Reading the interface of a minibinder and an HNH endonuclease

The binder covers a mostly helical surface of an HNH endonuclease, where hydrophobic patches lie beside loops and an acidic stretch. All structures here are modelled, and each verdict on binding comes from a computed score rather than an experiment.

Target sequence: MAKVNIGLRGWKFEEKDVFDEDGDLRPLGTMPPETRQRIVRLASTFGEPCQACWLIHGDEEIERCNVARVVYGEPLGEVLVCADHEADFLYWFREEGGREYAGETDLQNAFHDWFADGGRAPEGYGGVDHVDTDPDSLPDAGEHADELPTLEEELEKLDDEDLDELGVDLSDLDV

Starting binder, 74 residues: QNELRLRLIVRGPSPFSINITIRADEGKKSLRKQARKALITLRVAQRRFRKSKVVNFILNIFIDLVEEFVEENQ

This is the structural model for those sequences.
Amino acid sequence: MAKVNIGLRGWKFEEKDVFDEDGDLRPLGTMPPETRQRIVRLASTFGEPCQACWLIHGDEEIERCNVARVVYGEPLGEVLVCADHEADFLYWFREEGGREYAGETDLQNAFHDWFADGGRAPEGYGGVDHVDTDPDSLPDAGEHADELPTLEEELEKLDDEDLDELGVDLSDLDV
Amino acid sequence: QNELRLRLIVRGPSPFSINITIRADEGKKSLRKQARKALITLRVAQRRFRKSKVVNFILNIFIDLVEEFVEENQ
């Protein structure tokens, strides 16, 4: 039974805990509780900036932040970093007392404090291969998409007032 | 007070974002209306991103969360 990453490196999931035999997402209520919590948190954090980049650039320069690629820790206290700053987290965790926070929700704050004070990994630290699984190699969820009405069918059911109420920017859609 | 918030940001050459907030404290008819709007939005997004396994995985999670939220507040 294979373990996989989903969307980010770091959290590993048993395929059978997340997907059914057809490769479709299991209902969330059927997942083990810890698995469900991480899956929901992962979905909530997809596309977030690297937290180390954010500590450097701030909210006003968020576009200069790399997208997070790696997650460490527990939901609601996780550290999200890009490949460039993963070494900083690993160095802090292993060598600068970060292990004290293993499994605790304060992990994020502790790393942030160290990094914000200027903490950095030595040059060349942390060159270790991670999971081989490509985030885009997940089982195809398109079976549900095949069963859904086309965008045209859904839009035909809506009038102009309904579309305004949805708040969807249709200019972002390829319809 | 019960509230469900869902946010998805897709970066890239055609950036896209979804922000959904559903509130259970405004009555069951309002809750069902809000949920229907959210599910339509999520299904439209699924069509746009049908080639992205990760984005569709996340959208399926959001759909399940909306459905669970409605069931818990009926």

The binder's second helix lies against target L28, I39, A43 and F46, while its first meets target L151, L158 and E165. Each trial makes mutations in the reference, the best binder so far.

What does I58->F/D64->Q do in the second helix? Predicted binding is greatly improved, and this becomes the reference. F58 keeps target A43 and F46 and adds L42. Q64 hydrogen-bonds to the backbone of target R26 and L28, offering an amide donor that aspartate lacks. Either mutation could be responsible.

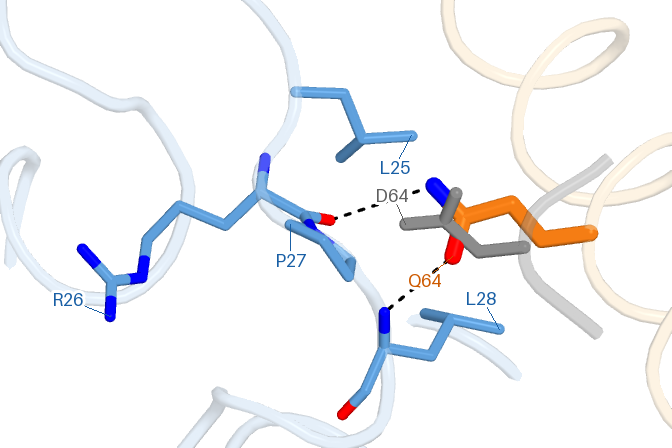
D64->Q beside target R26, P27 and L28, with the old side chain gray, the new one orange and target residues blue. Only one of the repeated predictions is pictured each time, with dashes for its possible hydrogen bonds; the text counts only contacts that most of the models share.

How does K33->R/F58->Y/E68->D compare? It is far inferior by the score. R33 adds a salt bridge to target D162, but the shorter D68 loses the bridge to target R36. Y58 keeps the same neighbours, possibly placing its hydroxyl in unwelcoming, nonpolar surroundings.

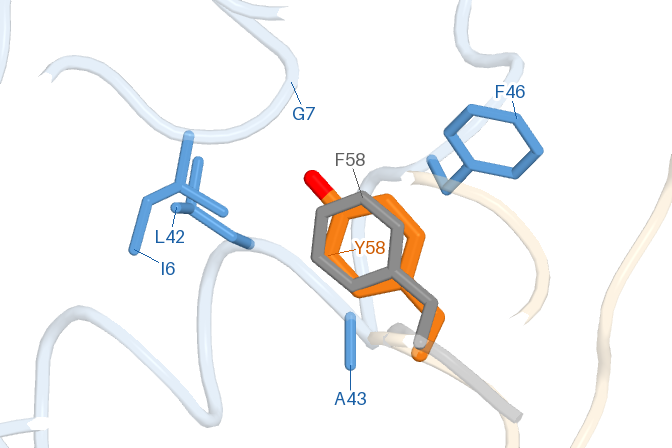
F58->Y among target L42, A43 and F46.

What about S17->I/K37->L/F58->V? The combination is predicted to be neutral, so the reference stays. Binder position 17 has no stable partner either way, L37 gives up a salt bridge to target D169, and V58 retains target A43 and F46. A ring at 58 thus seems dispensable, hinting that Q64 mattered in the first trial.

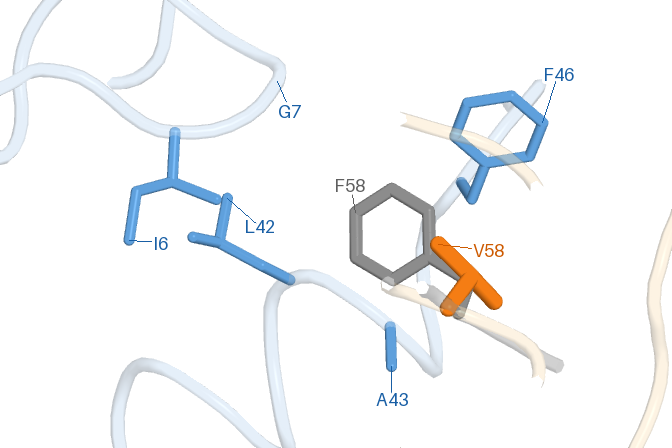
F58->V beside target L42, A43 and F46.

How does the second helix respond to F58->W/F62->M? Predicted binding is sharply reduced. W58 reaches target I6, but M62 only grazes target A43, and binder F57 loses target I39. The bulky indole may disturb its neighbour.

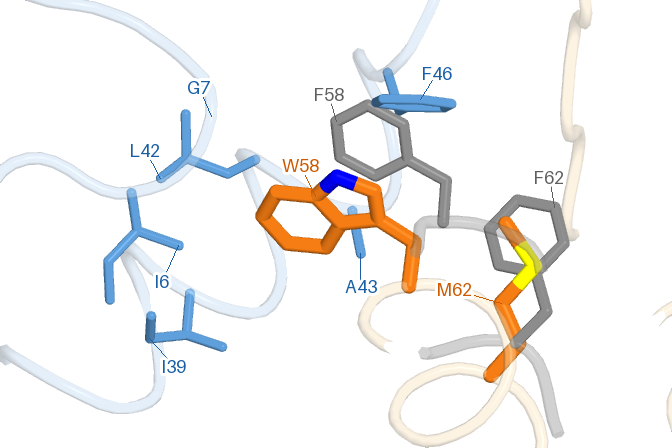
F58->W/F62->M with target I6, I39, A43 and F46.

Does I9->R/N60->L make a difference? Predicted binding is essentially unchanged. R9, on the first strand, forms a salt bridge with target E48, while L60 stays peripheral. Binder V54 and F57 lose target L138, perhaps offsetting the bridge.

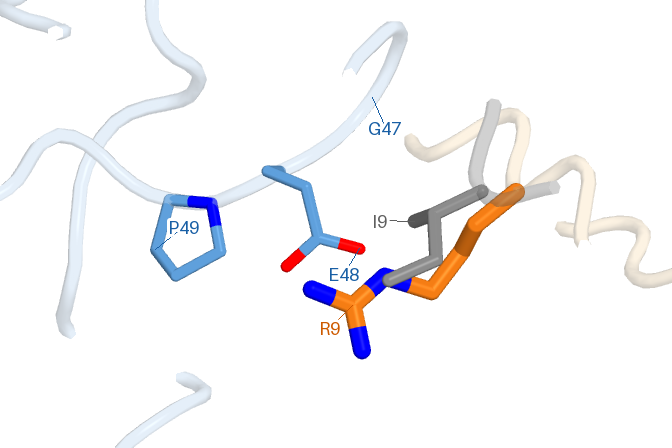
I9->R near target G47, E48 and P49.

What follows from R11->M/I61->S/L65->F? The predicted effect is strongly negative. The binder cannot be placed reliably, so its new contacts are unknown. In the reference, loop residue R11 hydrogen-bonds to the backbone of target G47, while I61 and L65 together cover target L25, L28, I39 and V40. Disrupting any of these could be costly.

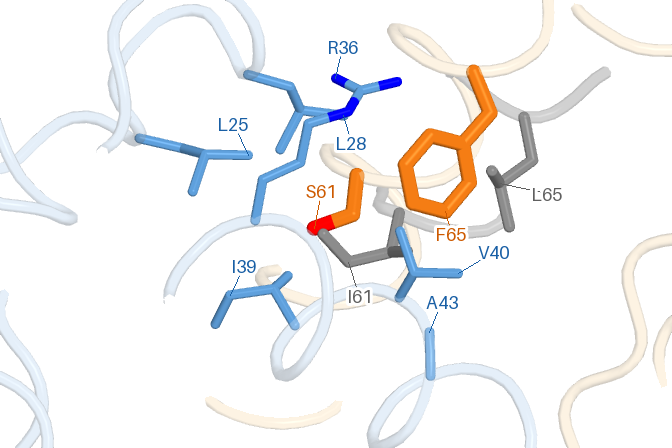
I61->S/L65->F with target L25, L28, I39 and V40.

How does R36->I/Q46->F fare in the first helix? It is inferior by the score. I36 meets target L158 and the new phenylalanine meets target A145 and L148, but a salt bridge to target D162 disappears and the binder shifts. The added hydrophobic contact apparently does not compensate.

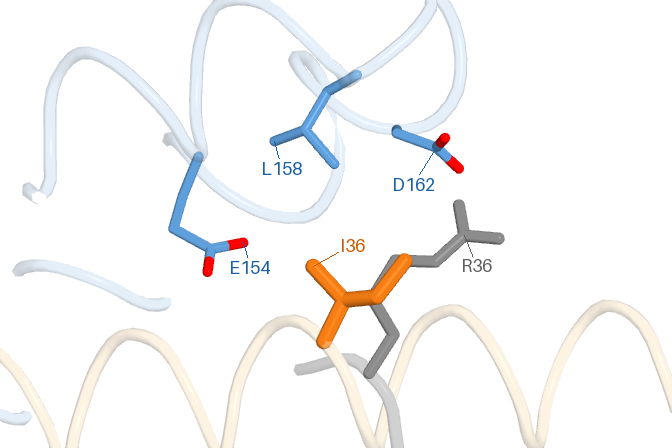
R36->I near target E154, L158 and D162.

What happens with F16->L/Q46->H/V54->F? It is predicted to be highly deleterious. On the second strand, L16 loses target L173 and V175, and H46 finds no lasting partner. F54 keeps target G7 and F46 but loses D136 and L138, so a larger side chain need not cover more.

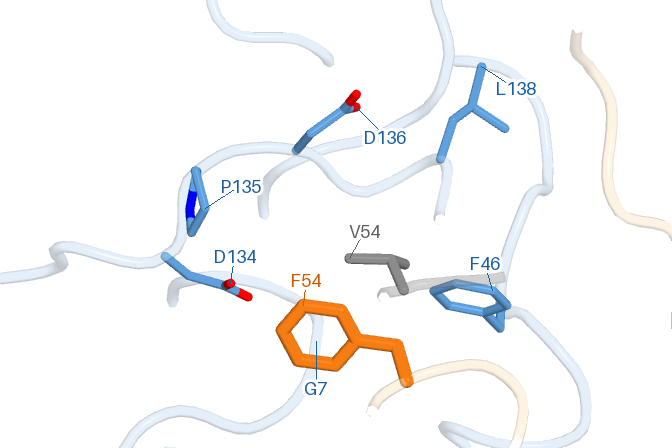
V54->F among target G7, F46, D136 and L138.

Where does R47->Y/L65->I rank? Below the reference, as predicted binding is reduced. Y47 trades target T150 for L148, while I65 keeps target V40 but loses L28. Isoleucine branches nearer the backbone than leucine and may span that pair less well.

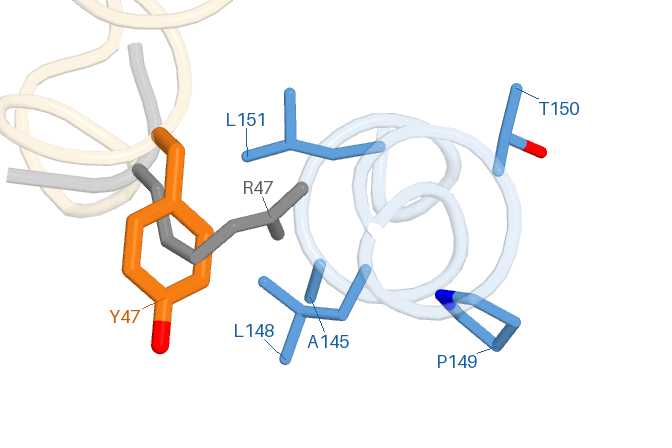
R47->Y beside target L148, T150 and L151.

What is the effect of V44->I/F58->W? The predicted effect is large and negative. I44 adds target L170 and L173, and W58 again reaches target I6, but binder F57 loses target V18 and I39. Both W58 variants loosen F57, which supports crowding as an explanation, though neither isolates it.

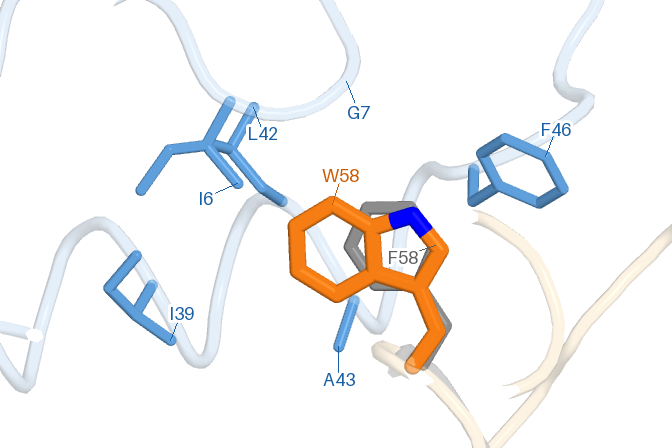
F58->W among target I6, I39, L42 and F46.

How does F57->W/N60->R turn out? It is much inferior by the score. W57 gains a hydrogen bond to the backbone of target P139, and R60 a salt bridge to target D24. However, the binder moves, and position 57 leaves target I6, V18 and I39, a hydrophobic pocket that probably fits phenylalanine better.

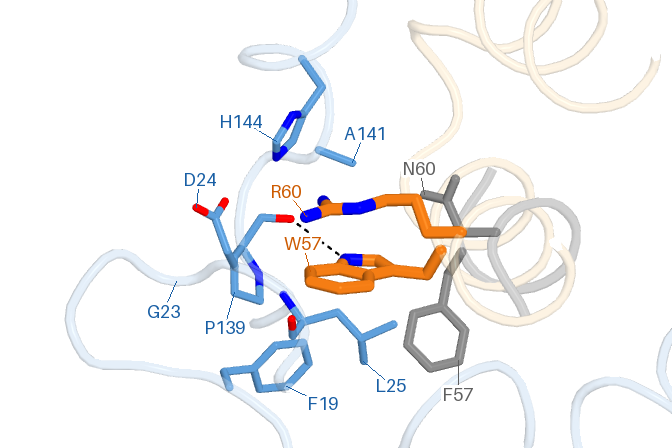
F57->W/N60->R with target F19, D24, L25 and P139.

And R11->I/I61->Y/Q64->K? Predicted binding is greatly reduced. No trustworthy placement emerges, so new contacts cannot explain the result. The mutations remove R11 and Q64, both hydrogen-bonded to target backbone, and put a large ring where I61 nestles against target L25, L28 and I39.

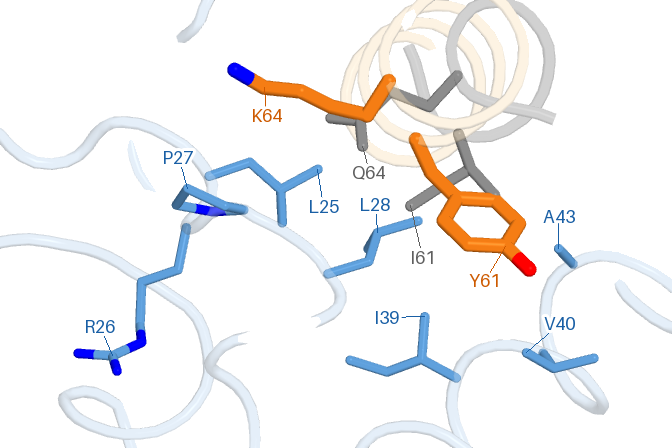
I61->Y/Q64->K with target L25, R26, L28 and I39.

What does I9->R/K37->L/I40->V bring? It is about level with the reference by the score. This time R9 merely brushes target E48. L37 exchanges a salt bridge to target D169 for packing against L158, L166 and V168, while V40 moves to target L151 and E154. These trades may balance.

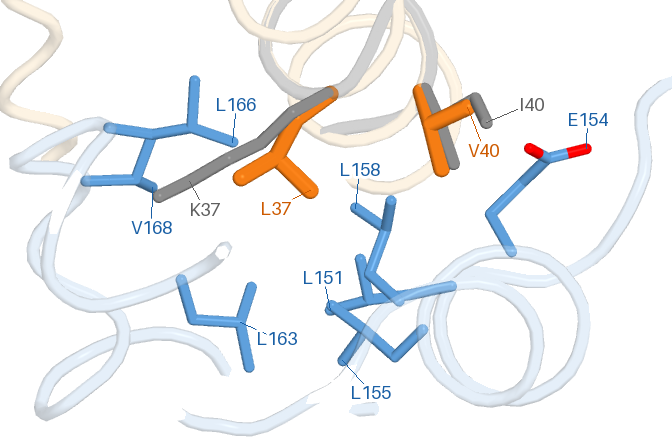
K37->L/I40->V near target L151, E154, L158 and L166, with the old binder overlaid on the new pose.

How is I40->M/N60->G/L65->Y received? It is predicted to be strongly deleterious. M40 loses target L166, and Y65, like I65 earlier, loses target L28. Binder position 60 hardly contacts the target, but a flexible glycine there may destabilize the second helix.

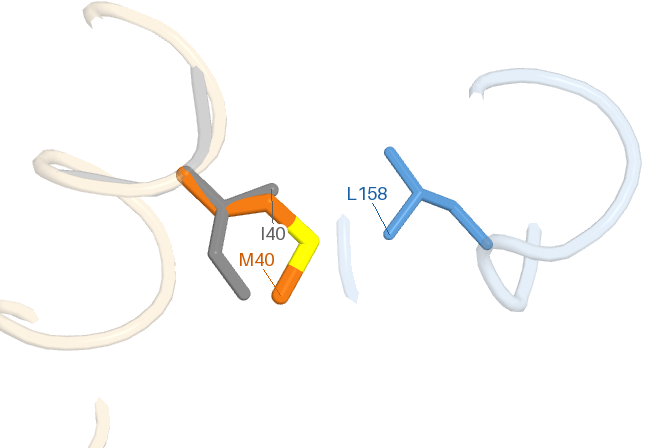
I40->M beside target L158, with the old binder overlaid on the new pose.

What comes of S17->E/V44->L/I61->V? It is superior by the score and becomes the reference. L44 rests against target L170 and L173 instead of L151, and V61 keeps target L25 and I39 while swapping L28 for A43. E17 makes no consistent contact. Better hydrophobic fit is plausible, but no single mutation can be credited.

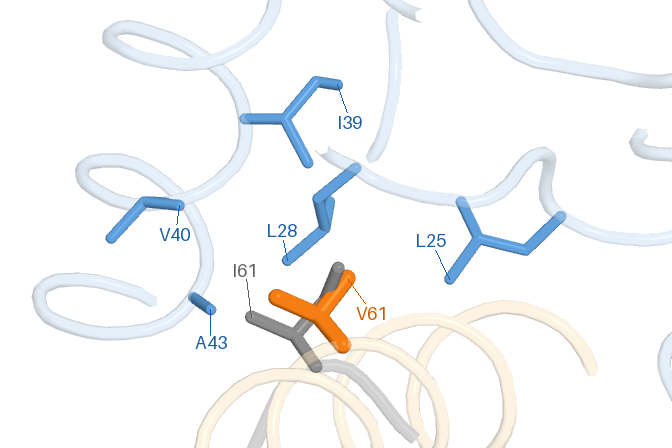
I61->V among target L25, L28, I39 and A43.

How does K33->E/Q64->V compare with this reference? Predicted binding is steeply reduced. E33 turns a salt bridge with target D162 into a meeting of like charges. V64 still touches target L28 but cannot make glutamine's hydrogen bonds. Both losses probably contribute.

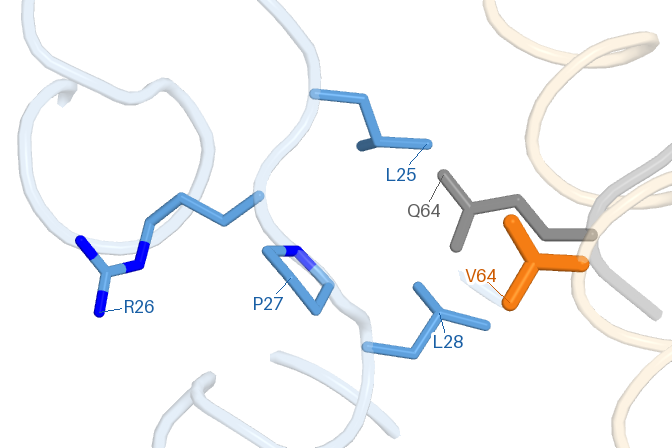
Q64->V beside target R26, P27 and L28.

The best design overall carries S17->E/V44->L/I58->F/I61->V/D64->Q and is far superior to the start by the score.

Final binder: QNELRLRLIVRGPSPFEINITIRADEGKKSLRKQARKALITLRLAQRRFRKSKVVNFFLNVFIQLVEEFVEENQ

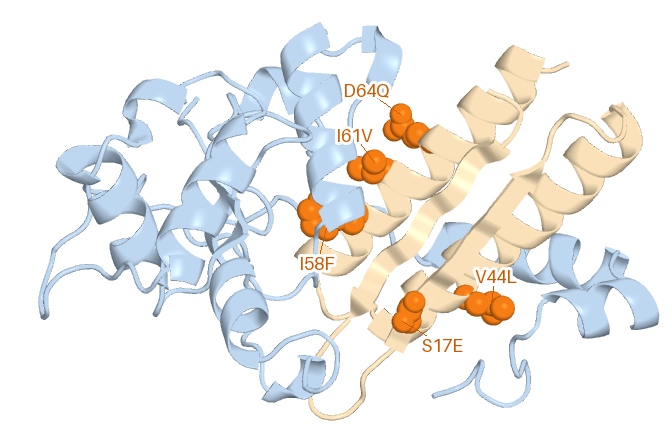
The final complex, with the target pale blue, the binder pale orange and side chains that differ from the start as orange spheres.

The predictions favor a closely fitted hydrophobic face on the binder's second helix, although mutations made in groups leave each preference an inference. F57 fills the pocket around target I6, V18 and I39, and L65 spans target L28 and V40. Valine suits position 54, phenylalanine or valine 58, and valine or isoleucine 61. Around this face, they favor Q64 and R11 bonding to target backbone and E68 pairing with target R36.

On the first helix, they favor positive side chains at 33 and 36 near target D162 and aliphatic ones at 40 and 44, while positions 9, 17 and 37 appear tolerant. They argue against tryptophan at 57 or 58, tyrosine at 58, rings at 54, 61 or 65, glycine at 60, an acid at 33, and removing the polar anchors around the hydrophobic face.